A proline on one strand of ribosome maturation factor RimM from Sorangium cellulosum marks the site studied here, among leucines and charged side chains. The binder is a helical minibinder of 86 residues that meets the site with its third and fourth helices. However plausible, all structures and binding effects described are computed rather than measured.

Target sequence: MERRYVPVADVARPHGVQGELRLRLYNEASDLLLTRPPIRLRLPDGSARDAKIVATRPVDKALLVRIAGIDDRDAAEALRGATVCVPRDAFAPLSEGEFYACDVEGARVMTPDGDLLGHVRSLQSYPTCDVLVVERQGADSIEVPLTESFVSSVDAERQVVQLATLEGLV

Starting binder sequence: SKSPLEELRELREEVGKISEEELKRRLAEIIKRVLREKKNLSKMARMLYRVILRFLEKMDEGEIESRIDDLIEVAKEHEEKEAAAQ

In silico complex, binder last:
Amino acid sequence: MERRYVPVADVARPHGVQGELRLRLYNEASDLLLTRPPIRLRLPDGSARDAKIVATRPVDKALLVRIAGIDDRDAAEALRGATVCVPRDAFAPLSEGEFYACDVEGARVMTPDGDLLGHVRSLQSYPTCDVLVVERQGADSIEVPLTESFVSSVDAERQVVQLATLEGLV
Amino acid sequence: SKSPLEELRELREEVGKISEEELKRRLAEIIKRVLREKKNLSKMARMLYRVILRFLEKMDEGEIESRIDDLIEVAKEHEEKEAAAQ
Repeated sequence: MERRYVPVADVARPHGVQGELRLRLYNEASDLLLTRPPIRLRLPDGSARDAKIVATRPVDKALLVRIAGIDDRDAAEALRGATVCVPRDAFAPLSEGEFYACDVEGARVMTPDGDLLGHVRSLQSYPTCDVLVVERQGADSIEVPLTESFVSSVDAERQVVQLATLEGLV
Repeated sequence: SKSPLEELRELREEVGKISEEELKRRLAEIIKRVLREKKNLSKMARMLYRVILRFLEKMDEGEIESRIDDLIEVAKEHEEKEAAAQ
């Protein structure tokens, strides 16, 4: 079974002349890359390589990293536009009832009657609640508030989101 | 009273000269003090201190050395930022 890799940042550009890379984090509140997990770099040409973070340096609104073997600006420039991916099994365990957004993207969304409504396209966070954006075949996407009123369960392992009701959603 | 940068630099010089357990103890004390006393750390710098503290017991000496180097850079930038704000 292939190890699942989750994209968490882009390499925006080289920083300086000693091989630092400026990363654009998809979630600036995440400490994941600060734990120095194993990473995979997916380059714009479609190739990928495993890499090791050897230094982290937080700066305003960005994270600078050093990668083993990337020691000058030319080497860093070759990584511009790469996607930084982390193995899913390197993510911190969650409390019961919690899930990562990456775990429910693509999940089947089931109506109360057991019919397939669509698939989760994304999870969007708002101050009052999170919202699932559900892509439907042959229809406009809908937004489902991630609350007990609308969602009875989320099973990220089985890739199923069970709706409690369709009222107000369609 | 020593600044976090001075303490981290002094600890950095002790790598290889004191036990791994003593390195962990001293680094944990520095980190805890910084988290308690420094109110103007950026969110990501504060997260780095917390991450290092959380995983410190599992680190070997080489990892501890590398993490002290990360924190020295953070402490340098923090002190420069404080000086510019005065």

Each round makes one or more substitutions in the template, meaning the best binder so far, and compares the variant with it.

## Round 1: position 54

Binder arginine 54, on helix 3 and without a steady target contact, changes to tyrosine. The variant is predicted to stick far worse than the template, and no reliable binding arrangement emerges. The starting contacts do not explain the loss.

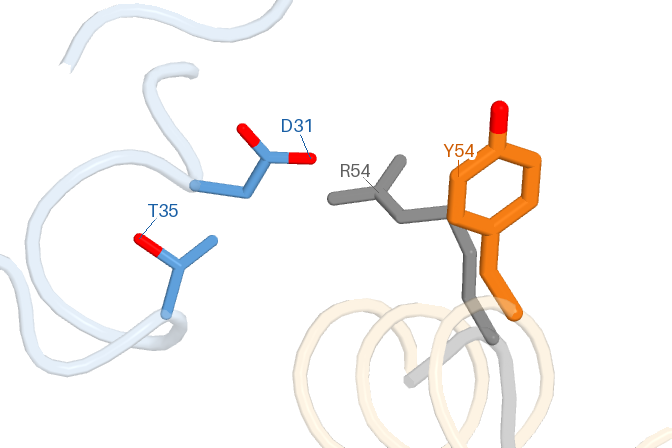
Arginine 54 to tyrosine near target Asp31 and Thr35, with the old side chain gray, the new one orange and target residues blue. Throughout, dashed lines are the polar contacts of just the one model drawn; only those that persist from model to model count as bonds in the text.

## Round 2: position 44

Methionine 44 to phenylalanine replaces a helix 3 side chain that rests against target Leu25, Pro58 and Leu63. With this substitution, the binder is expected to fall far short of the template. It cannot be placed with confidence, perhaps because a rigid ring fits this nonpolar patch less readily than flexible methionine.

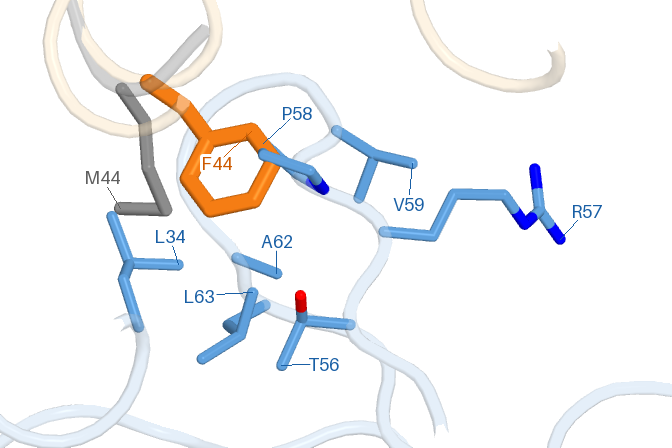
Methionine 44 to phenylalanine, overlaid on the template's pose near target Leu34, Pro58 and Leu63.

## Round 3: positions 55, 70 and 77

This round combines phenylalanine 55 to tyrosine, aspartate 70 to valine and glutamate 77 to alanine. Binder Phe55, on helix 3, touches target Thr35. On helix 4, Asp70 forms a salt bridge with target Arg36 and hydrogen bonds with target Thr56, while Glu77 pairs with target Arg57.

Computed affinity declines sharply, leaving no dependable pose. Removing two acidic partners of the target's arginines is a plausible cause, but no single substitution can be blamed.

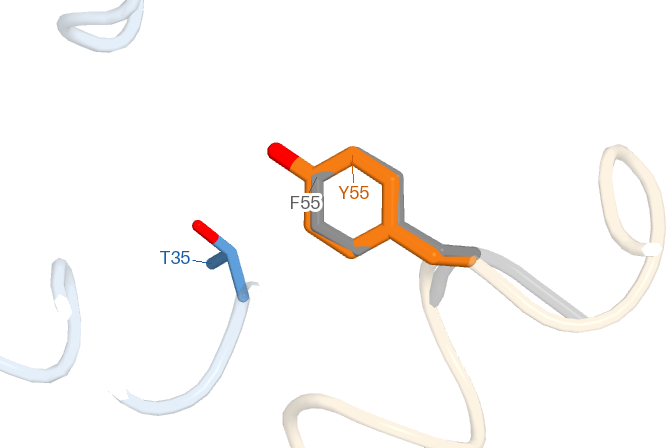
Phenylalanine 55 to tyrosine, overlaid on the template's pose near target Thr35.

## Round 4: positions 55, 70 and 73

Phenylalanine 55 to isoleucine and aspartate 70 to valine alter the same contacts with target Thr35, Arg36 and Thr56. They accompany glutamate 73 to tyrosine, at a helix 4 position touching target Arg57. In silico, the set looks like a major downgrade, with no convincing binding mode. Val70, whose side chain cannot form hydrogen bonds, is shared with round 3, making it a suspect without isolating it.

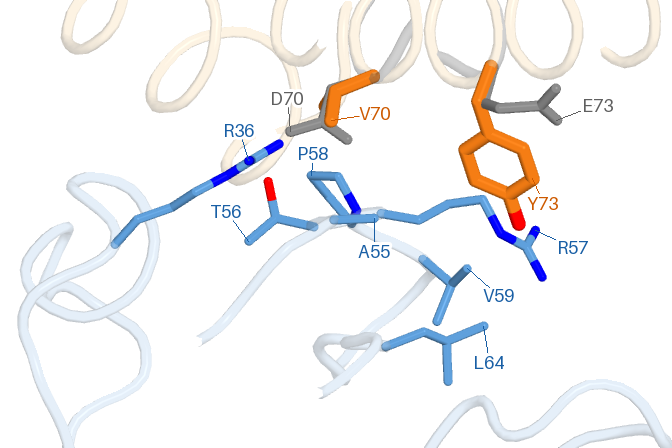
Aspartate 70 to valine and glutamate 73 to tyrosine, overlaid on the template's pose near target Arg36, Thr56 and Arg57.

## Round 5: position 67

Arginine 67 to tyrosine replaces a helix 4 residue that hydrogen-bonds to the backbone of target Leu34 and lies against target Arg36, despite their like charges. The binder bearing tyrosine is predicted to hold far less well than the template. The backbone hydrogen bond survives, but contact with Arg36 disappears, suggesting that arginine's fit here outweighs any repulsion.

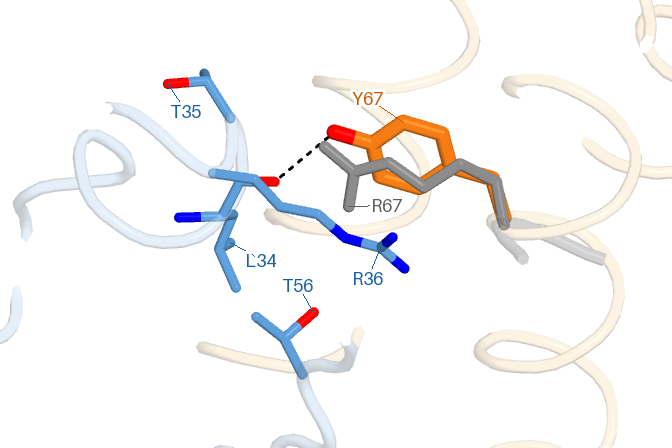
Arginine 67 to tyrosine near target Leu34, Thr35 and Arg36.

## Round 6: position 81

Lysine 81 to arginine changes the helix 4 partner in a salt bridge with target Asp60. With arginine included, modelled binding tracks the template closely, and the template is kept. Arg81 has no steady target contact, so the bridge probably contributes little.

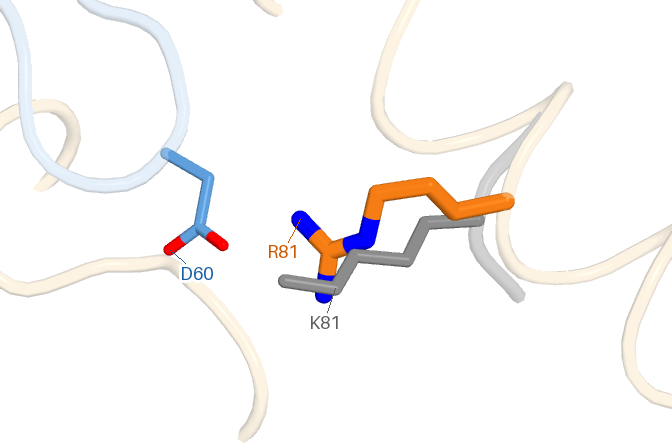
Lysine 81 to arginine near target Asp60.

## Round 7: positions 43, 51 and 73

The substitutions are lysine 43 to isoleucine, valine 51 to arginine and glutamate 73 to aspartate. On helix 3, Lys43 touches target Ala29 and Val51 nestles against target Asp31, Leu34 and Thr35; binder Glu73 meets target Arg57. Predicted affinity drops steeply, and the binder's placement becomes uncertain. A long, charged arginine may crowd the space that valine fills, although the other changes could contribute.

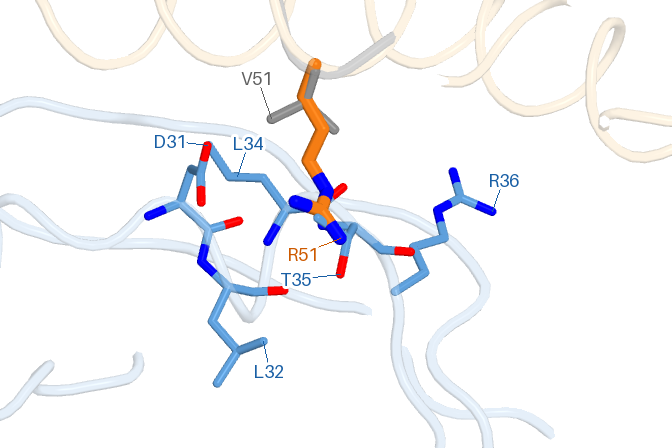
Valine 51 to arginine, overlaid on the template's pose near target Asp31, Leu34 and Thr35.

## Round 8: position 73

Glutamate 73 to arginine reverses the charge of a binder residue lying against target Arg57. The computed result is essentially a tie, and the template stands. Arg73 keeps the contact, which suggests that it depends little on charge.

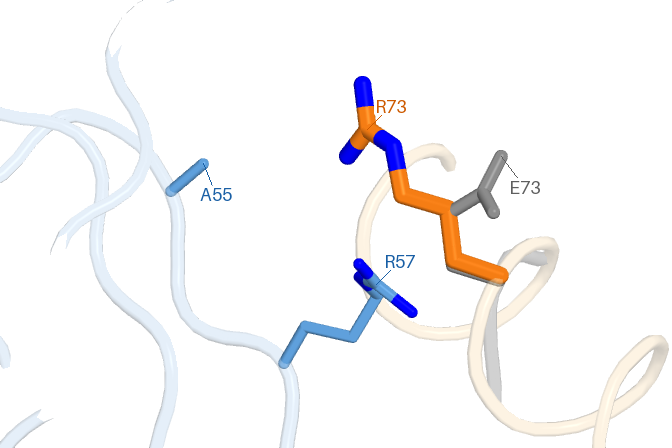
Glutamate 73 to arginine near target Ala55 and Arg57.

## Round 9: position 47

Methionine 47 to glycine removes a helix 3 side chain lying across target Ala29, Ser30 and Asp31. This binder is predicted to attach far more weakly than the template and has no well-defined pose. Glycine probably leaves that surface uncovered, and its flexibility may also loosen the helix.

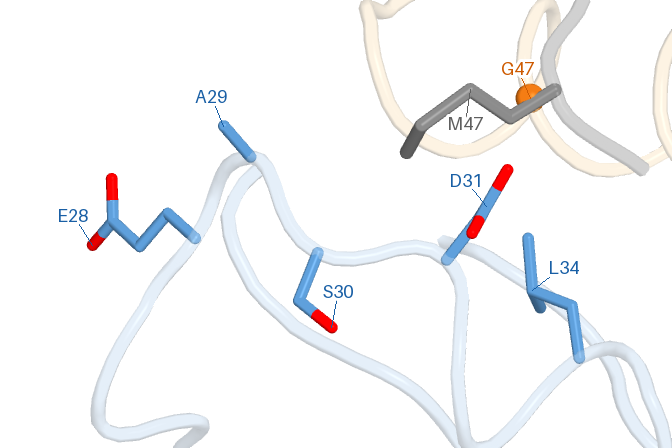
Methionine 47 to glycine near target Ala29, Ser30 and Asp31.

## Round 10: position 67

Arginine 67 to alanine shortens the binder residue that contacts target Arg36 and the Leu34 backbone. With alanine present, the binder is expected to underperform the template by a wide margin. No trustworthy pose results. Since both a small and an aromatic replacement fare poorly, the position seems to favor arginine's combination of reach and hydrogen bonding.

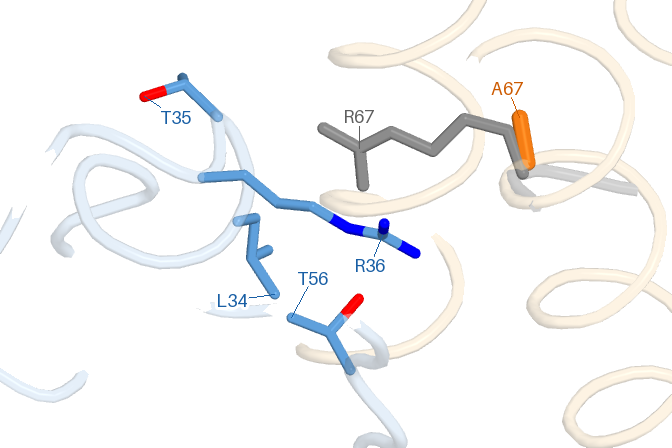
Arginine 67 to alanine, overlaid on the template's pose near target Leu34 and Arg36.

## Round 11: position 45

Alanine 45 to methionine lengthens a helix 3 residue that only grazes target Pro58. Modelled affinity is on par with the template, so alanine stays. Met45 also just brushes the proline, and its extra length apparently adds no useful contact.

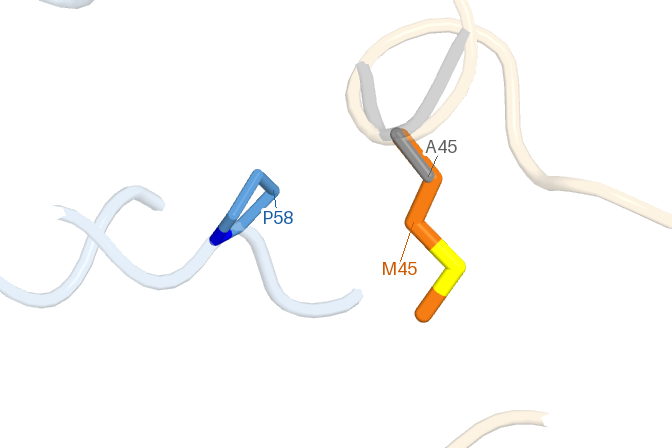
Alanine 45 to methionine near target Pro58.

## Round 12: position 77

Glutamate 77 to aspartate shortens the binder side chain that forms a salt bridge with target Arg57. In silico this looks like an upgrade, and the variant becomes the template. Asp77 retains the bridge, while the one between binder Lys81 and target Asp60 is lost. The shorter acid may give up less freedom on binding, though the contacts alone do not explain the gain.

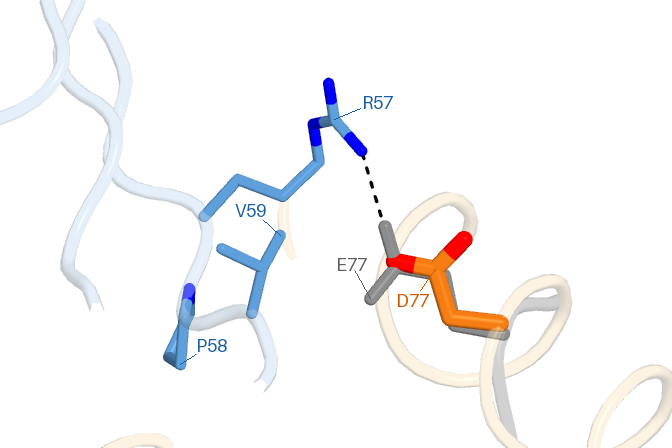
Glutamate 77 to aspartate near target Arg57, Pro58 and Val59.

## Round 13: position 45

Alanine 45 to valine puts a branched side chain where the binder skims target Pro58. The variant is predicted to stick better than the template, and Val45 is carried forward with Asp77. Valine now sits against the proline, and binder Val74 gains contact with target Arg57. Branching close to the backbone probably supplies bulk where unbranched methionine does not.

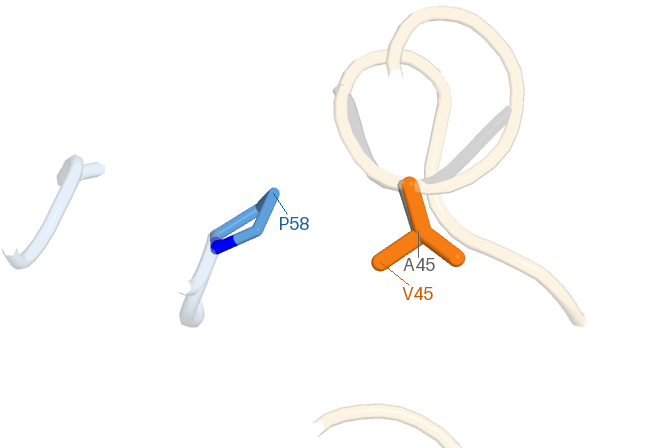
Alanine 45 to valine near target Pro58.

## Round 14: position 13

Glutamate 13 to lysine reverses a charge on binder helix 1, at a position with no persistent target contact. With lysine included, the binder is expected to perform much like the template, which is retained. Lys13 likewise makes no lasting contact, the likely reason for the similar result.

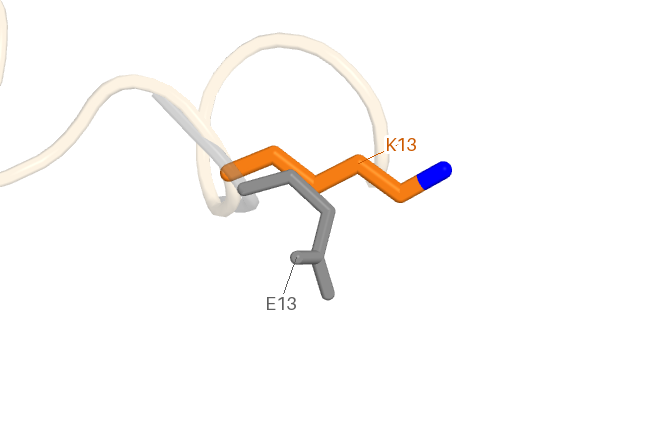
Glutamate 13 to lysine, with no target residue near enough to draw.

## Round 15: positions 48, 54 and 73

This variant carries leucine 48 to phenylalanine, arginine 54 to tryptophan and glutamate 73 to aspartate. Binder Leu48, on helix 3, contacts target Leu34 and Pro58. In the current template, Arg54 forms a salt bridge with target Asp31, and Glu73 still touches target Arg57.

Computed affinity falls far below the template's, with no credible pose. Crowding at position 48 or loss of the bridge could be responsible. Asp73, also present in round 7, cannot be excluded.

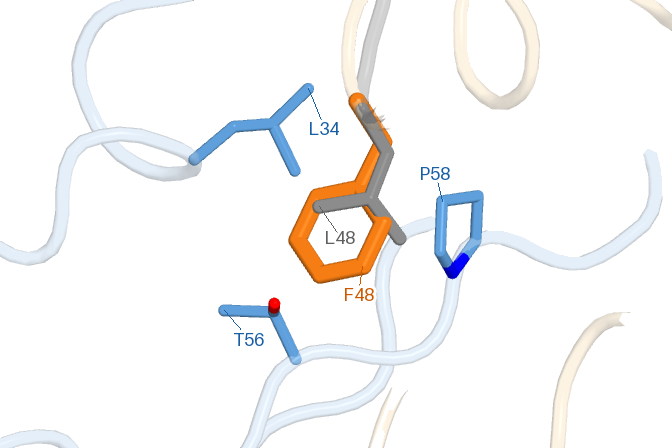
Leucine 48 to phenylalanine, overlaid on the template's pose near target Leu34, Thr56 and Pro58.

## Round 16: positions 55, 70 and 78

Phenylalanine 55 to leucine joins aspartate 70 to glutamate and histidine 78 to glutamine. Binder Phe55 touches target Thr35, and binder Asp70 engages target Arg36, Ala55 and Thr56. His78, on helix 4, has no steady target partner.

In silico the combination looks like an improvement, and all three substitutions are kept. Leu55 and Glu70 preserve their predecessors' contacts, Gln78 gains none, and binder Glu73 loses touch with target Arg57. Glutamate may reach its polar partners more comfortably, but the credit cannot be assigned to one change.

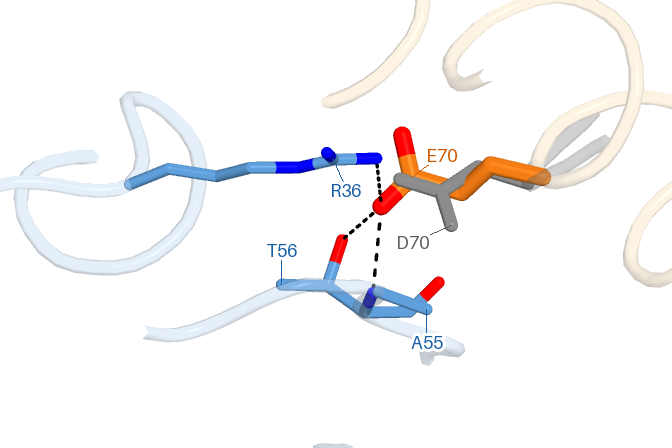
Aspartate 70 to glutamate near target Arg36, Ala55 and Thr56.

## The resulting design

The round 16 variant is the best overall and is predicted to bind far better than the starting design, with a confidently modelled interface. Its substituted residues are Val45, Leu55, Glu70, Asp77 and Gln78.

Final binder sequence: SKSPLEELRELREEVGKISEEELKRRLAEIIKRVLREKKNLSKMVRMLYRVILRLLEKMDEGEIESRIDELIEVAKDQEEKEAAAQ

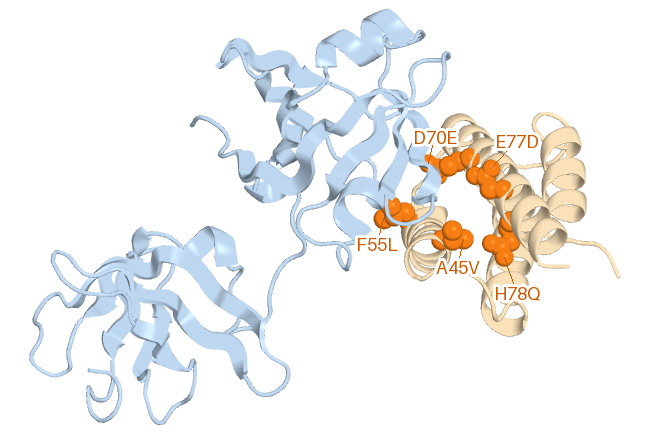
The final complex, with the target pale blue, the binder pale orange and side chains that differ from the start as orange spheres.

## What the target favors

On binder helix 3, the predictions favor nonpolar, nonaromatic side chains: Met44, Val45 and Leu48 around target Pro58 and the nearby leucines, and Met47, Val51 and Leu55 along the target stretch from Ala29 to Thr35. Binder Arg54 adds a salt bridge to target Asp31.

On helix 4, they favor Arg67 against target Arg36 and the Leu34 backbone, an acid at position 70 for target Arg36 and Thr56, and aspartate at 77 for target Arg57. Binder positions 13, 73 and 81 tolerate the single substitutions tried.

The predictions argue against phenylalanine at binder position 44, glycine at 47, tyrosine at 54, and tyrosine or alanine at 67. More tentatively, because the evidence comes from combined substitutions, they also disfavor extra bulk at 48 and 51 and removal of the acids at 70 and 77.